Target, a rhodanese-like protein from Rubinisphaera (possibly a single domain of it): MQTINRQQARELIDNEPDLAVVEVLNQEEYADFHLPRAEHVPYGDQFDQQIEQKFSDKTRPMLVYCKNTECPASDKAASRLDELGYRSVFDYEAGKVDWKEAGLPVER

Starting binder, a 116-residue nanobody: QVQLQESGGGLVQPGGSLRLSCAASGDTSYISRVGWYRQSPGKQRELVATIYIVGLTNHVYSVKGRFTISRENAKNAWYLQMNSLKPEDTGVYYCHAKFHGGRDSWGQGTQVTVSS

Co-folded model of the target and the binder:
Amino acid sequence: MQTINRQQARELIDNEPDLAVVEVLNQEEYADFHLPRAEHVPYGDQFDQQIEQKFSDKTRPMLVYCKNTECPASDKAASRLDELGYRSVFDYEAGKVDWKEAGLPVER
Amino acid sequence: QVQLQESGGGLVQPGGSLRLSCAASGDTSYISRVGWYRQSPGKQRELVATIYIVGLTNHVYSVKGRFTISRENAKNAWYLQMNSLKPEDTGVYYCHAKFHGGRDSWGQGTQVTVSS
């Protein structure tokens, strides 16, 4: 997996038609706001099953994020995706707060 | 349409090196990423390495540290540098382009044989 910054995350979202964008926070955080195209798969006991059910093609690029730089969930999720055999895993470590504070569009 | 043509395959001894090239013709301005795939005898085609238009790259574990995907500044050619080749690297290597609109383009393949 690779850690990426906001510009790289934006460029992947804009340019990769099959990019899986995954928010790994709880439902309340996802419902509050999330990045464009984001699917909700919370990190926890059901993560492996839910990820493999939603994203069976492991050659798809995967972008994971959580709230901010203090949130460990996206790093853990990205590491787990590597272990599950996903080929291109990107961790947007600055998270959705950085995205929103930069004035980039969010979905609700 | 974009046409992809691979070259640089051949016969090499274990431990040797090869550099594969993928040349694109046609309108390449909408390519979002390029990947190298390989198909070993009796196996399915598998992804080996990917390079994204933003410059990010990924390599599968079995080739990490030995193979390097890269692109030319002109954006019409891509390379796979293959070092420390092993017999299990034998197969047909294909260049693949993914486009912004979701289309795919595949080359015809180039044979790589690693044998004593």

The site spanned helical target residues (Gln8, Glu11, Leu12, Asn15), strand residues (Gln2, Ile4, Ser88, Phe90) and neighbouring loops (Glu16, Pro17, Asp18, Pro61, Arg87). The nanobody's CDR2 covered the hydrophobic patch around Leu12 and Phe90, CDR1 faced the acidic Glu16 and Asp18, and CDR3 lay beside Asn15 and Pro17. Numbering is sequential along each chain and follows no antibody scheme.

All structures and binding outcomes here are computational estimates, and none was measured. Each step changed the binder and was compared with the best design so far, initially the starting nanobody.

Step 1 combined L56R in CDR2 with F99V in CDR3 and was expected to reduce affinity greatly. Leu56 had rested against the target's Ile4, Gln8, Leu12 and Phe90, while Phe99 only grazed target Pro17. The variant had no reliable pose. A charge may suit that largely hydrophobic patch poorly, though the two substitutions were not separated.

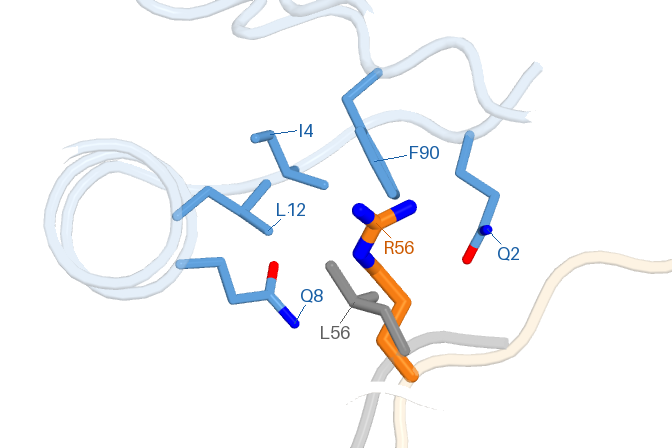
L56R overlaid on the earlier design's pose near target Ile4, Gln8, Leu12 and Phe90, with the old side chain gray, the new one orange and target residues blue. Throughout, dashed lines are the polar contacts of just the one model drawn; the discussion ignores those that don't recur across predictions.

For T57A and N58K in CDR2, step 2, the predicted effect was negative. Position 57 lost its backbone hydrogen bond to target Gln2. Lys58 lay against the target's Gln2, Ser88 and Phe90 but lacked the hydrogen bond from Asn58 to Ser88, and binder Leu56 left target Leu12. The added packing apparently did not repay these losses.

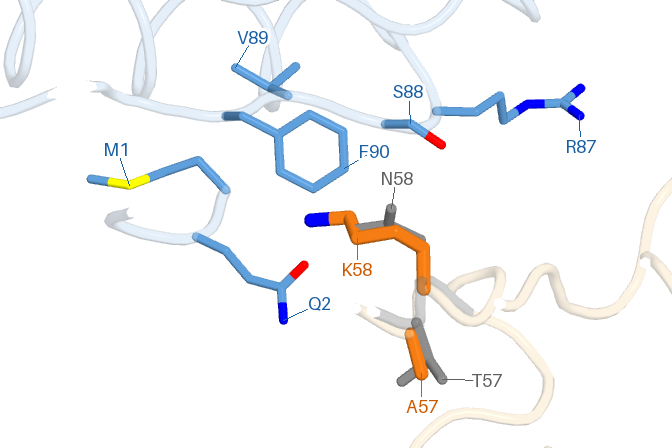
N58K and T57A beside target Gln2, Ser88 and Phe90.

Step 3, R33Q in CDR1 with K98Q in CDR3, was expected to reduce affinity sharply. Arg33 had formed salt bridges with the target's Glu16 and Asp18 and touched its Pro61, while Lys98 leaned on target Pro17. No dependable complex emerged, plausibly because both positive charges facing the acidic loop were gone.

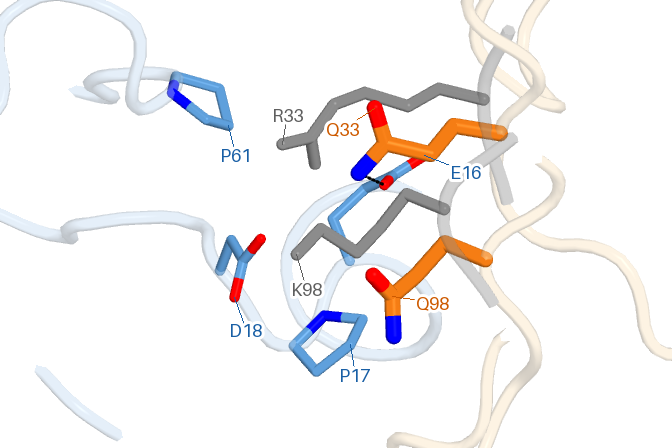
R33Q and K98Q with target Glu16, Pro17, Asp18 and Pro61.

R33T and the CDR3 substitution H100R had a negative predicted effect in step 4. Thr33 hydrogen-bonded to target Glu16 but lacked the arginine's salt bridges and packing. Arg100 met target Asn15 much as histidine had. Binder Lys98 gained a salt bridge to target Asp18 and Val54 reached target Gln8, but Leu56 lost target Leu12. The contacts suggested position 33 as the likelier cost.

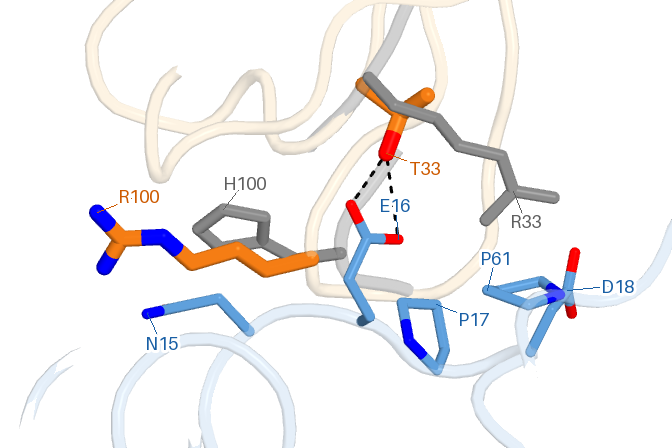
H100R and R33T near target Asn15, Glu16, Asp18 and Pro61.

In step 5, Y52H in CDR2 together with K98V was expected to reduce affinity. Tyr52 had packed against the target's Leu12, Glu16, Pro61 and Phe90 and hydrogen-bonded to its Ser88. His52 kept most of this and added a hydrogen bond to Glu16, but missed Leu12. Val98 still touched target Pro17. Binder Leu56 lost target Ile4 and Leu12, and the hydrogen bond of binder Ser32 moved from target Glu16 to the Asn15 backbone. Poorer hydrophobic coverage or the missing lysine charge could explain the result.

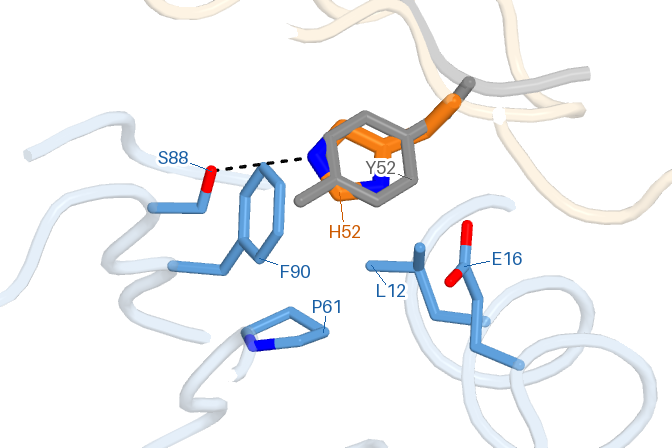
Y52H among target Leu12, Glu16, Pro61, Ser88 and Phe90.

The predicted effect of step 6, Y52N with K98N, was strongly negative. The variant could not be placed with confidence. Small, polar asparagine probably could not cover the target's Leu12, Pro61 and Phe90 as the ring had, and the charge beside the acidic loop was again removed.

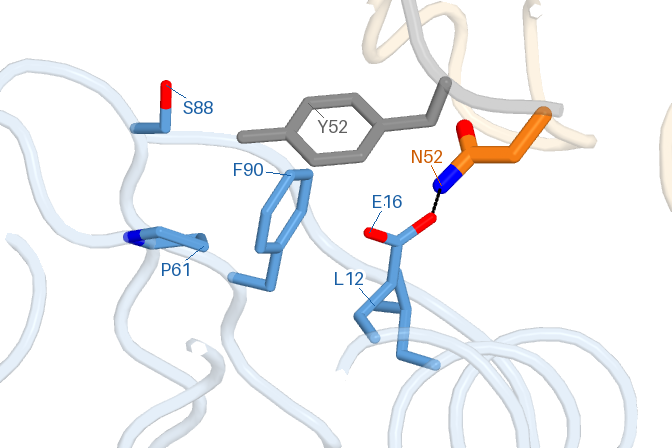
Y52N with target Leu12, Glu16, Pro61, Ser88 and Phe90.

Step 7 paired S32D in CDR1 with N58P and was expected to reduce affinity substantially. Ser32 and Asn58 had hydrogen-bonded to the target's Glu16 and Ser88, respectively, and the variant's binding mode was uncertain. Aspartate could repel Glu16, while proline has no polar side chain for Ser88 and might distort CDR2.

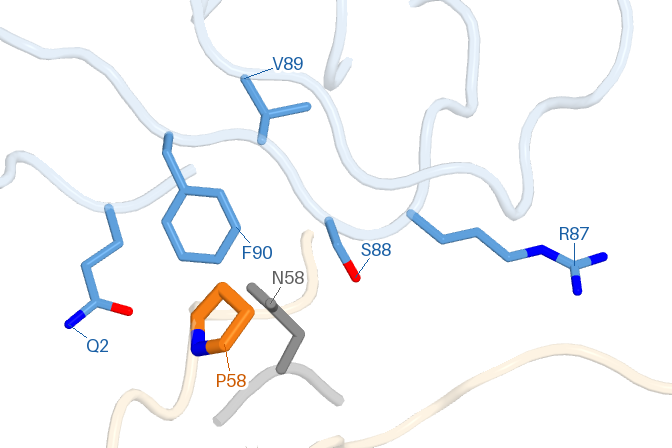
N58P near target Gln2, Ser88 and Phe90.

G102E, made alone in CDR3 in step 8, had a negative predicted effect. Both glycine and glutamate merely brushed target Pro17, but binder Lys98 lost its packing on that proline. An acid near the target's acidic loop may have been unfavorable, or CDR3 may have needed glycine's flexibility.

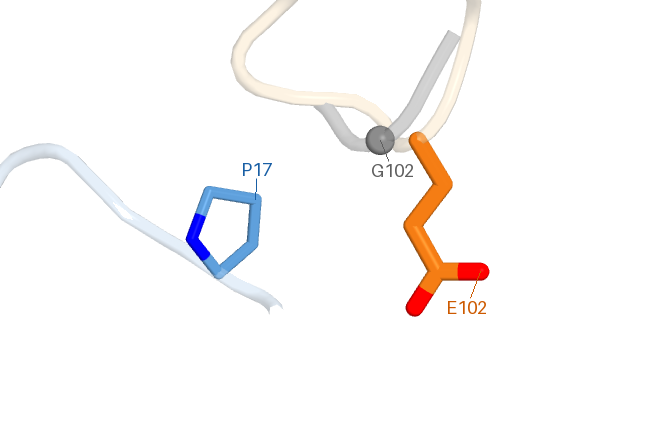
G102E beside target Pro17.

With L56Y and F99H in step 9, affinity was expected to fall steeply. No trustworthy pose was obtained. Tyrosine may have been too bulky for the space leucine occupied by the target's Ile4, Leu12 and Phe90, though a cost from replacing the peripheral Phe99 could not be excluded.

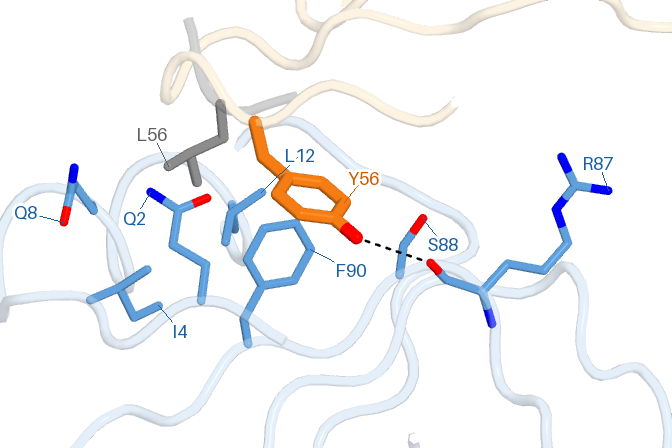
L56Y with target Ile4, Gln8, Leu12 and Phe90.

Step 10 introduced Y52R and V54Y in CDR2, with a strongly negative predicted effect. The new contacts could not be established. Arginine put a charge where the ring had covered the target's Leu12 and Phe90, and tyrosine added bulk where Val54 had met target Glu11 on the helix. Either might have disrupted the fit.

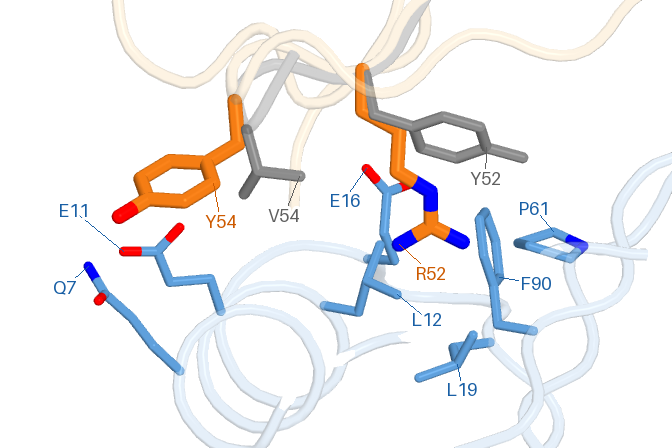
Y52R and V54Y overlaid on the earlier design's pose near target Glu11, Leu12, Glu16 and Phe90.

I53N and L56N, the CDR2 substitutions of step 11, were expected to reduce affinity markedly. Ile53 had lain against target Asn15, and Leu56 against the hydrophobic patch. Making both polar left no convincing pose, consistent with a need for nonpolar packing from this loop.

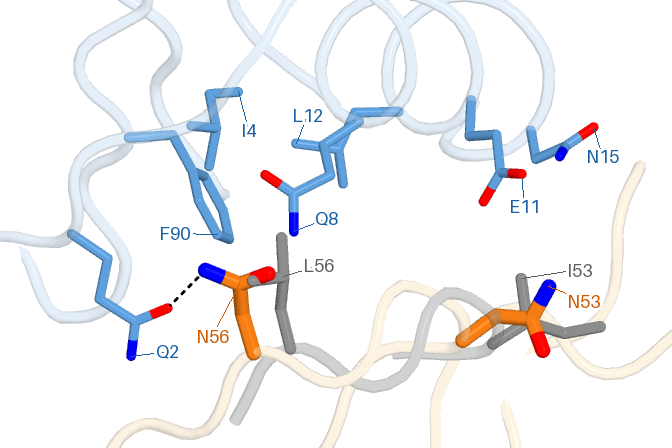
L56N and I53N near target Ile4, Leu12, Asn15 and Phe90.

In step 12, Y52F with F99M was expected to enhance affinity, and both were carried forward. Phe52 gave up the hydrogen bond to target Ser88 but packed against it, while retaining the target's Leu12, Glu16, Pro61 and Phe90. The ring therefore seemed to matter more than the hydroxyl. Met99 stayed marginal to target Pro17. Binder Ser32 gained packing on target Glu16, and Lys98 gained packing and a salt bridge with target Asp18. Neither substitution could be credited alone.

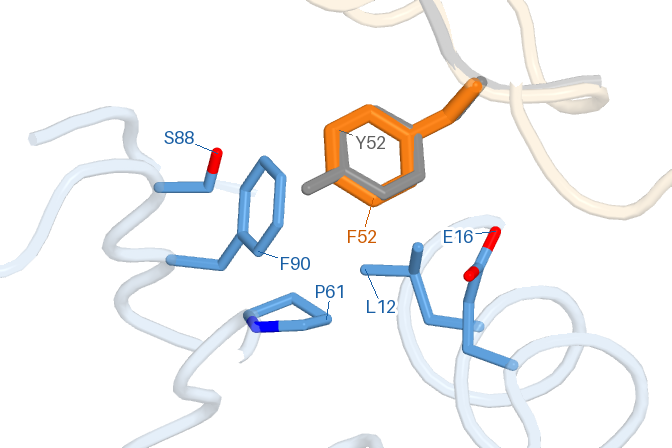
Y52F among target Leu12, Glu16, Pro61, Ser88 and Phe90.

The predicted effect of N58T in step 13 was positive, and it joined the best design so far. Asn58 had by then hydrogen-bonded to the target's Gln2 and Ser88. Threonine kept only the Ser88 bond but added packing against target Phe90. Its hydroxyl and methyl group plausibly suited a spot with a polar and an aromatic neighbour, whereas the earlier lysine had offered packing without the bond.

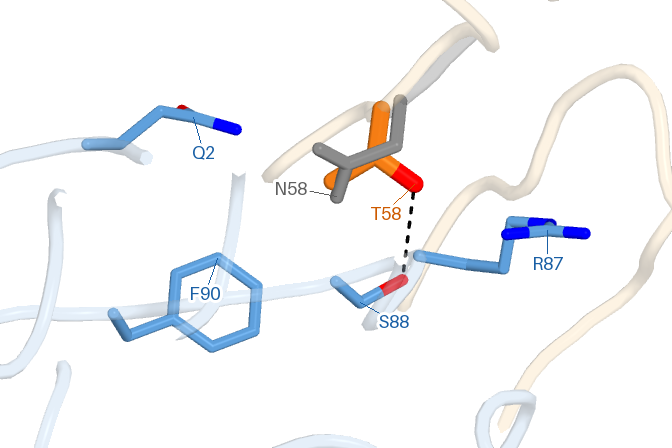
N58T with target Gln2, Ser88 and Phe90.

Step 14, S32N with L56I, was expected to reduce affinity greatly. Asn32 bonded to the backbone of target Asn15, abandoning serine's contacts with target Glu16. Leu56 had been touching the target's Ile4 and Phe90 in the best design so far, whereas Ile56 touched Gln8, Leu12 and Phe90. Binder Lys98 lost target Pro17 and Asp18, salt bridge included, suggesting a looser hold on the acidic loop.

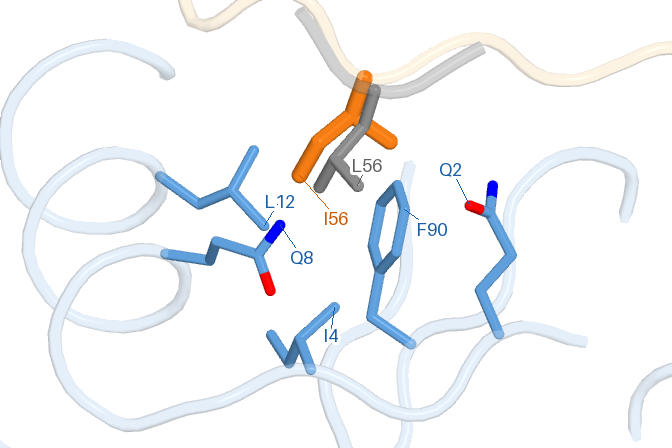
L56I, made alongside S32N, near target Ile4, Gln8, Leu12 and Phe90.

For L56I alone, step 15, the predicted effect was negative. Isoleucine kept target Phe90 but traded Ile4 for Gln8, and binder Ser32 stopped packing on target Glu16. Since the isomers are similarly hydrophobic, leucine's shape appeared to matter. The loss was smaller than in step 14, implying that S32N had added a cost there.

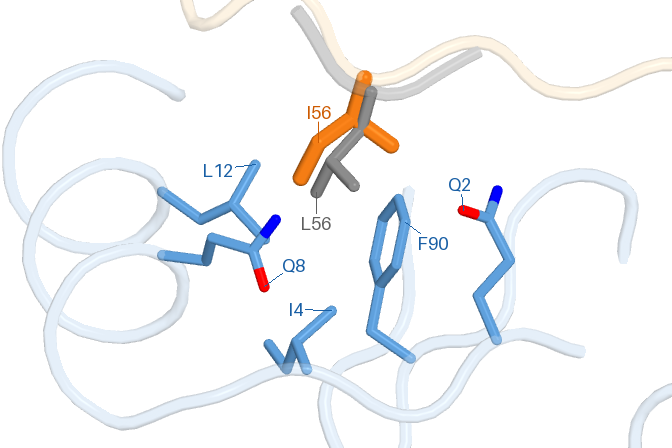
L56I with target Ile4, Gln8, Leu12 and Phe90.

Step 16 made H100K and G101S in CDR3, which together were expected to enhance affinity and were both retained. His100 had by then only skimmed the target's Asp14, Asn15 and Pro17, whereas Lys100 hydrogen-bonded to Asn15. Ser101 lightly touched target Pro17, where glycine had made no consistent contact. Binder Val54 gained target Gln8, and Lys98 lost its packing on target Asp18. The restored Asn15 bond may have helped, but neither substitution was tried separately.

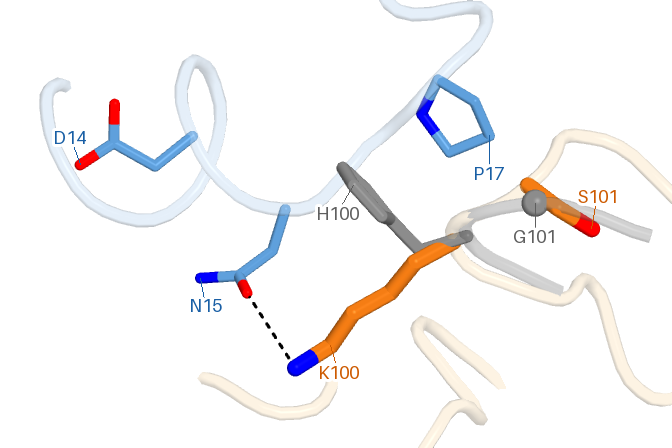
H100K and G101S near target Asp14, Asn15 and Pro17.

S32A and V54G had a positive predicted effect in step 17 and were kept. Ala32 lost serine's hydrogen bond to target Glu16 and only grazed that loop. Val54 had packed on the target's Gln8, Glu11 and Leu12, while Gly54 scarcely reached Glu11. Binder Leu56 regained target Gln8. These mostly lost contacts did not explain the gain, although smaller residues may have let the loops settle more comfortably.

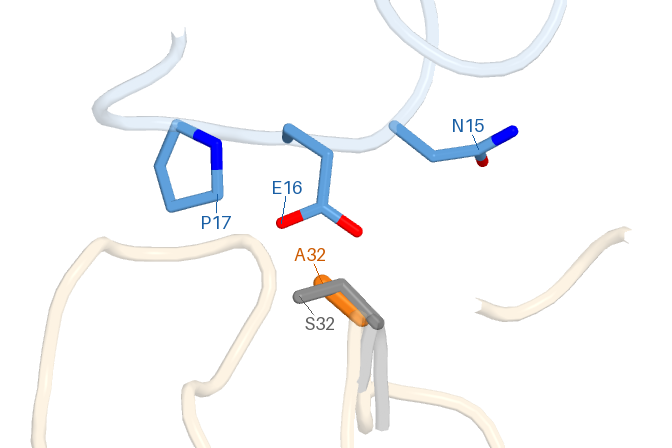
S32A beside target Asn15, Glu16 and Pro17.

The best design overall carried S32A, Y52F, V54G, N58T, F99M, H100K and G101S. Its interface was modelled with confidence, and its predicted affinity was far better than that of the starting nanobody.

Final sequence: QVQLQESGGGLVQPGGSLRLSCAASGDTSYIARVGWYRQSPGKQRELVATIFIGGLTTHVYSVKGRFTISRENAKNAWYLQMNSLKPEDTGVYYCHAKMKSGRDSWGQGTQVTVSS

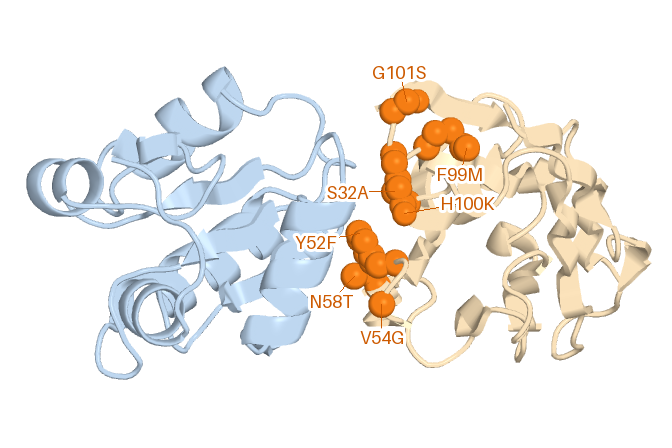
The whole final complex, with the target pale blue, the binder pale orange and the side chains that differ from the start as orange spheres.

The predictions favored a closely fitted nonpolar core, with binder Phe52 over the target's Leu12, Pro61 and Phe90, and binder Leu56 against its Ile4, Gln8, Leu12 and Phe90. Next to this core they favored a small hydroxyl-bearing residue, Thr58, bonding to target Ser88 while touching Phe90. The backbone of binder Thr57 held target Gln2, Ile53 lay on target Asn15, and framework Leu47 rested on the target's Thr59 and Arg87. Along the acidic loop and the helix end, the preferred design used basic side chains: Arg33 for the target's Glu16 and Asp18, Lys98 for Asp18, and Lys100 as a hydrogen-bond partner for Asn15. Binder positions 32 and 54 did best with very small residues.

The predictions argued against charged or smaller polar residues at binder position 52, any of the tested replacements for Leu56, lysine or proline at 58, and removing the charges at 33 and 98. They also disfavored aspartate or asparagine at 32, bulk at 54 and glutamate at 102. Only N58T, L56I and G102E were tested alone, so the other preferences remained inferences from paired substitutions.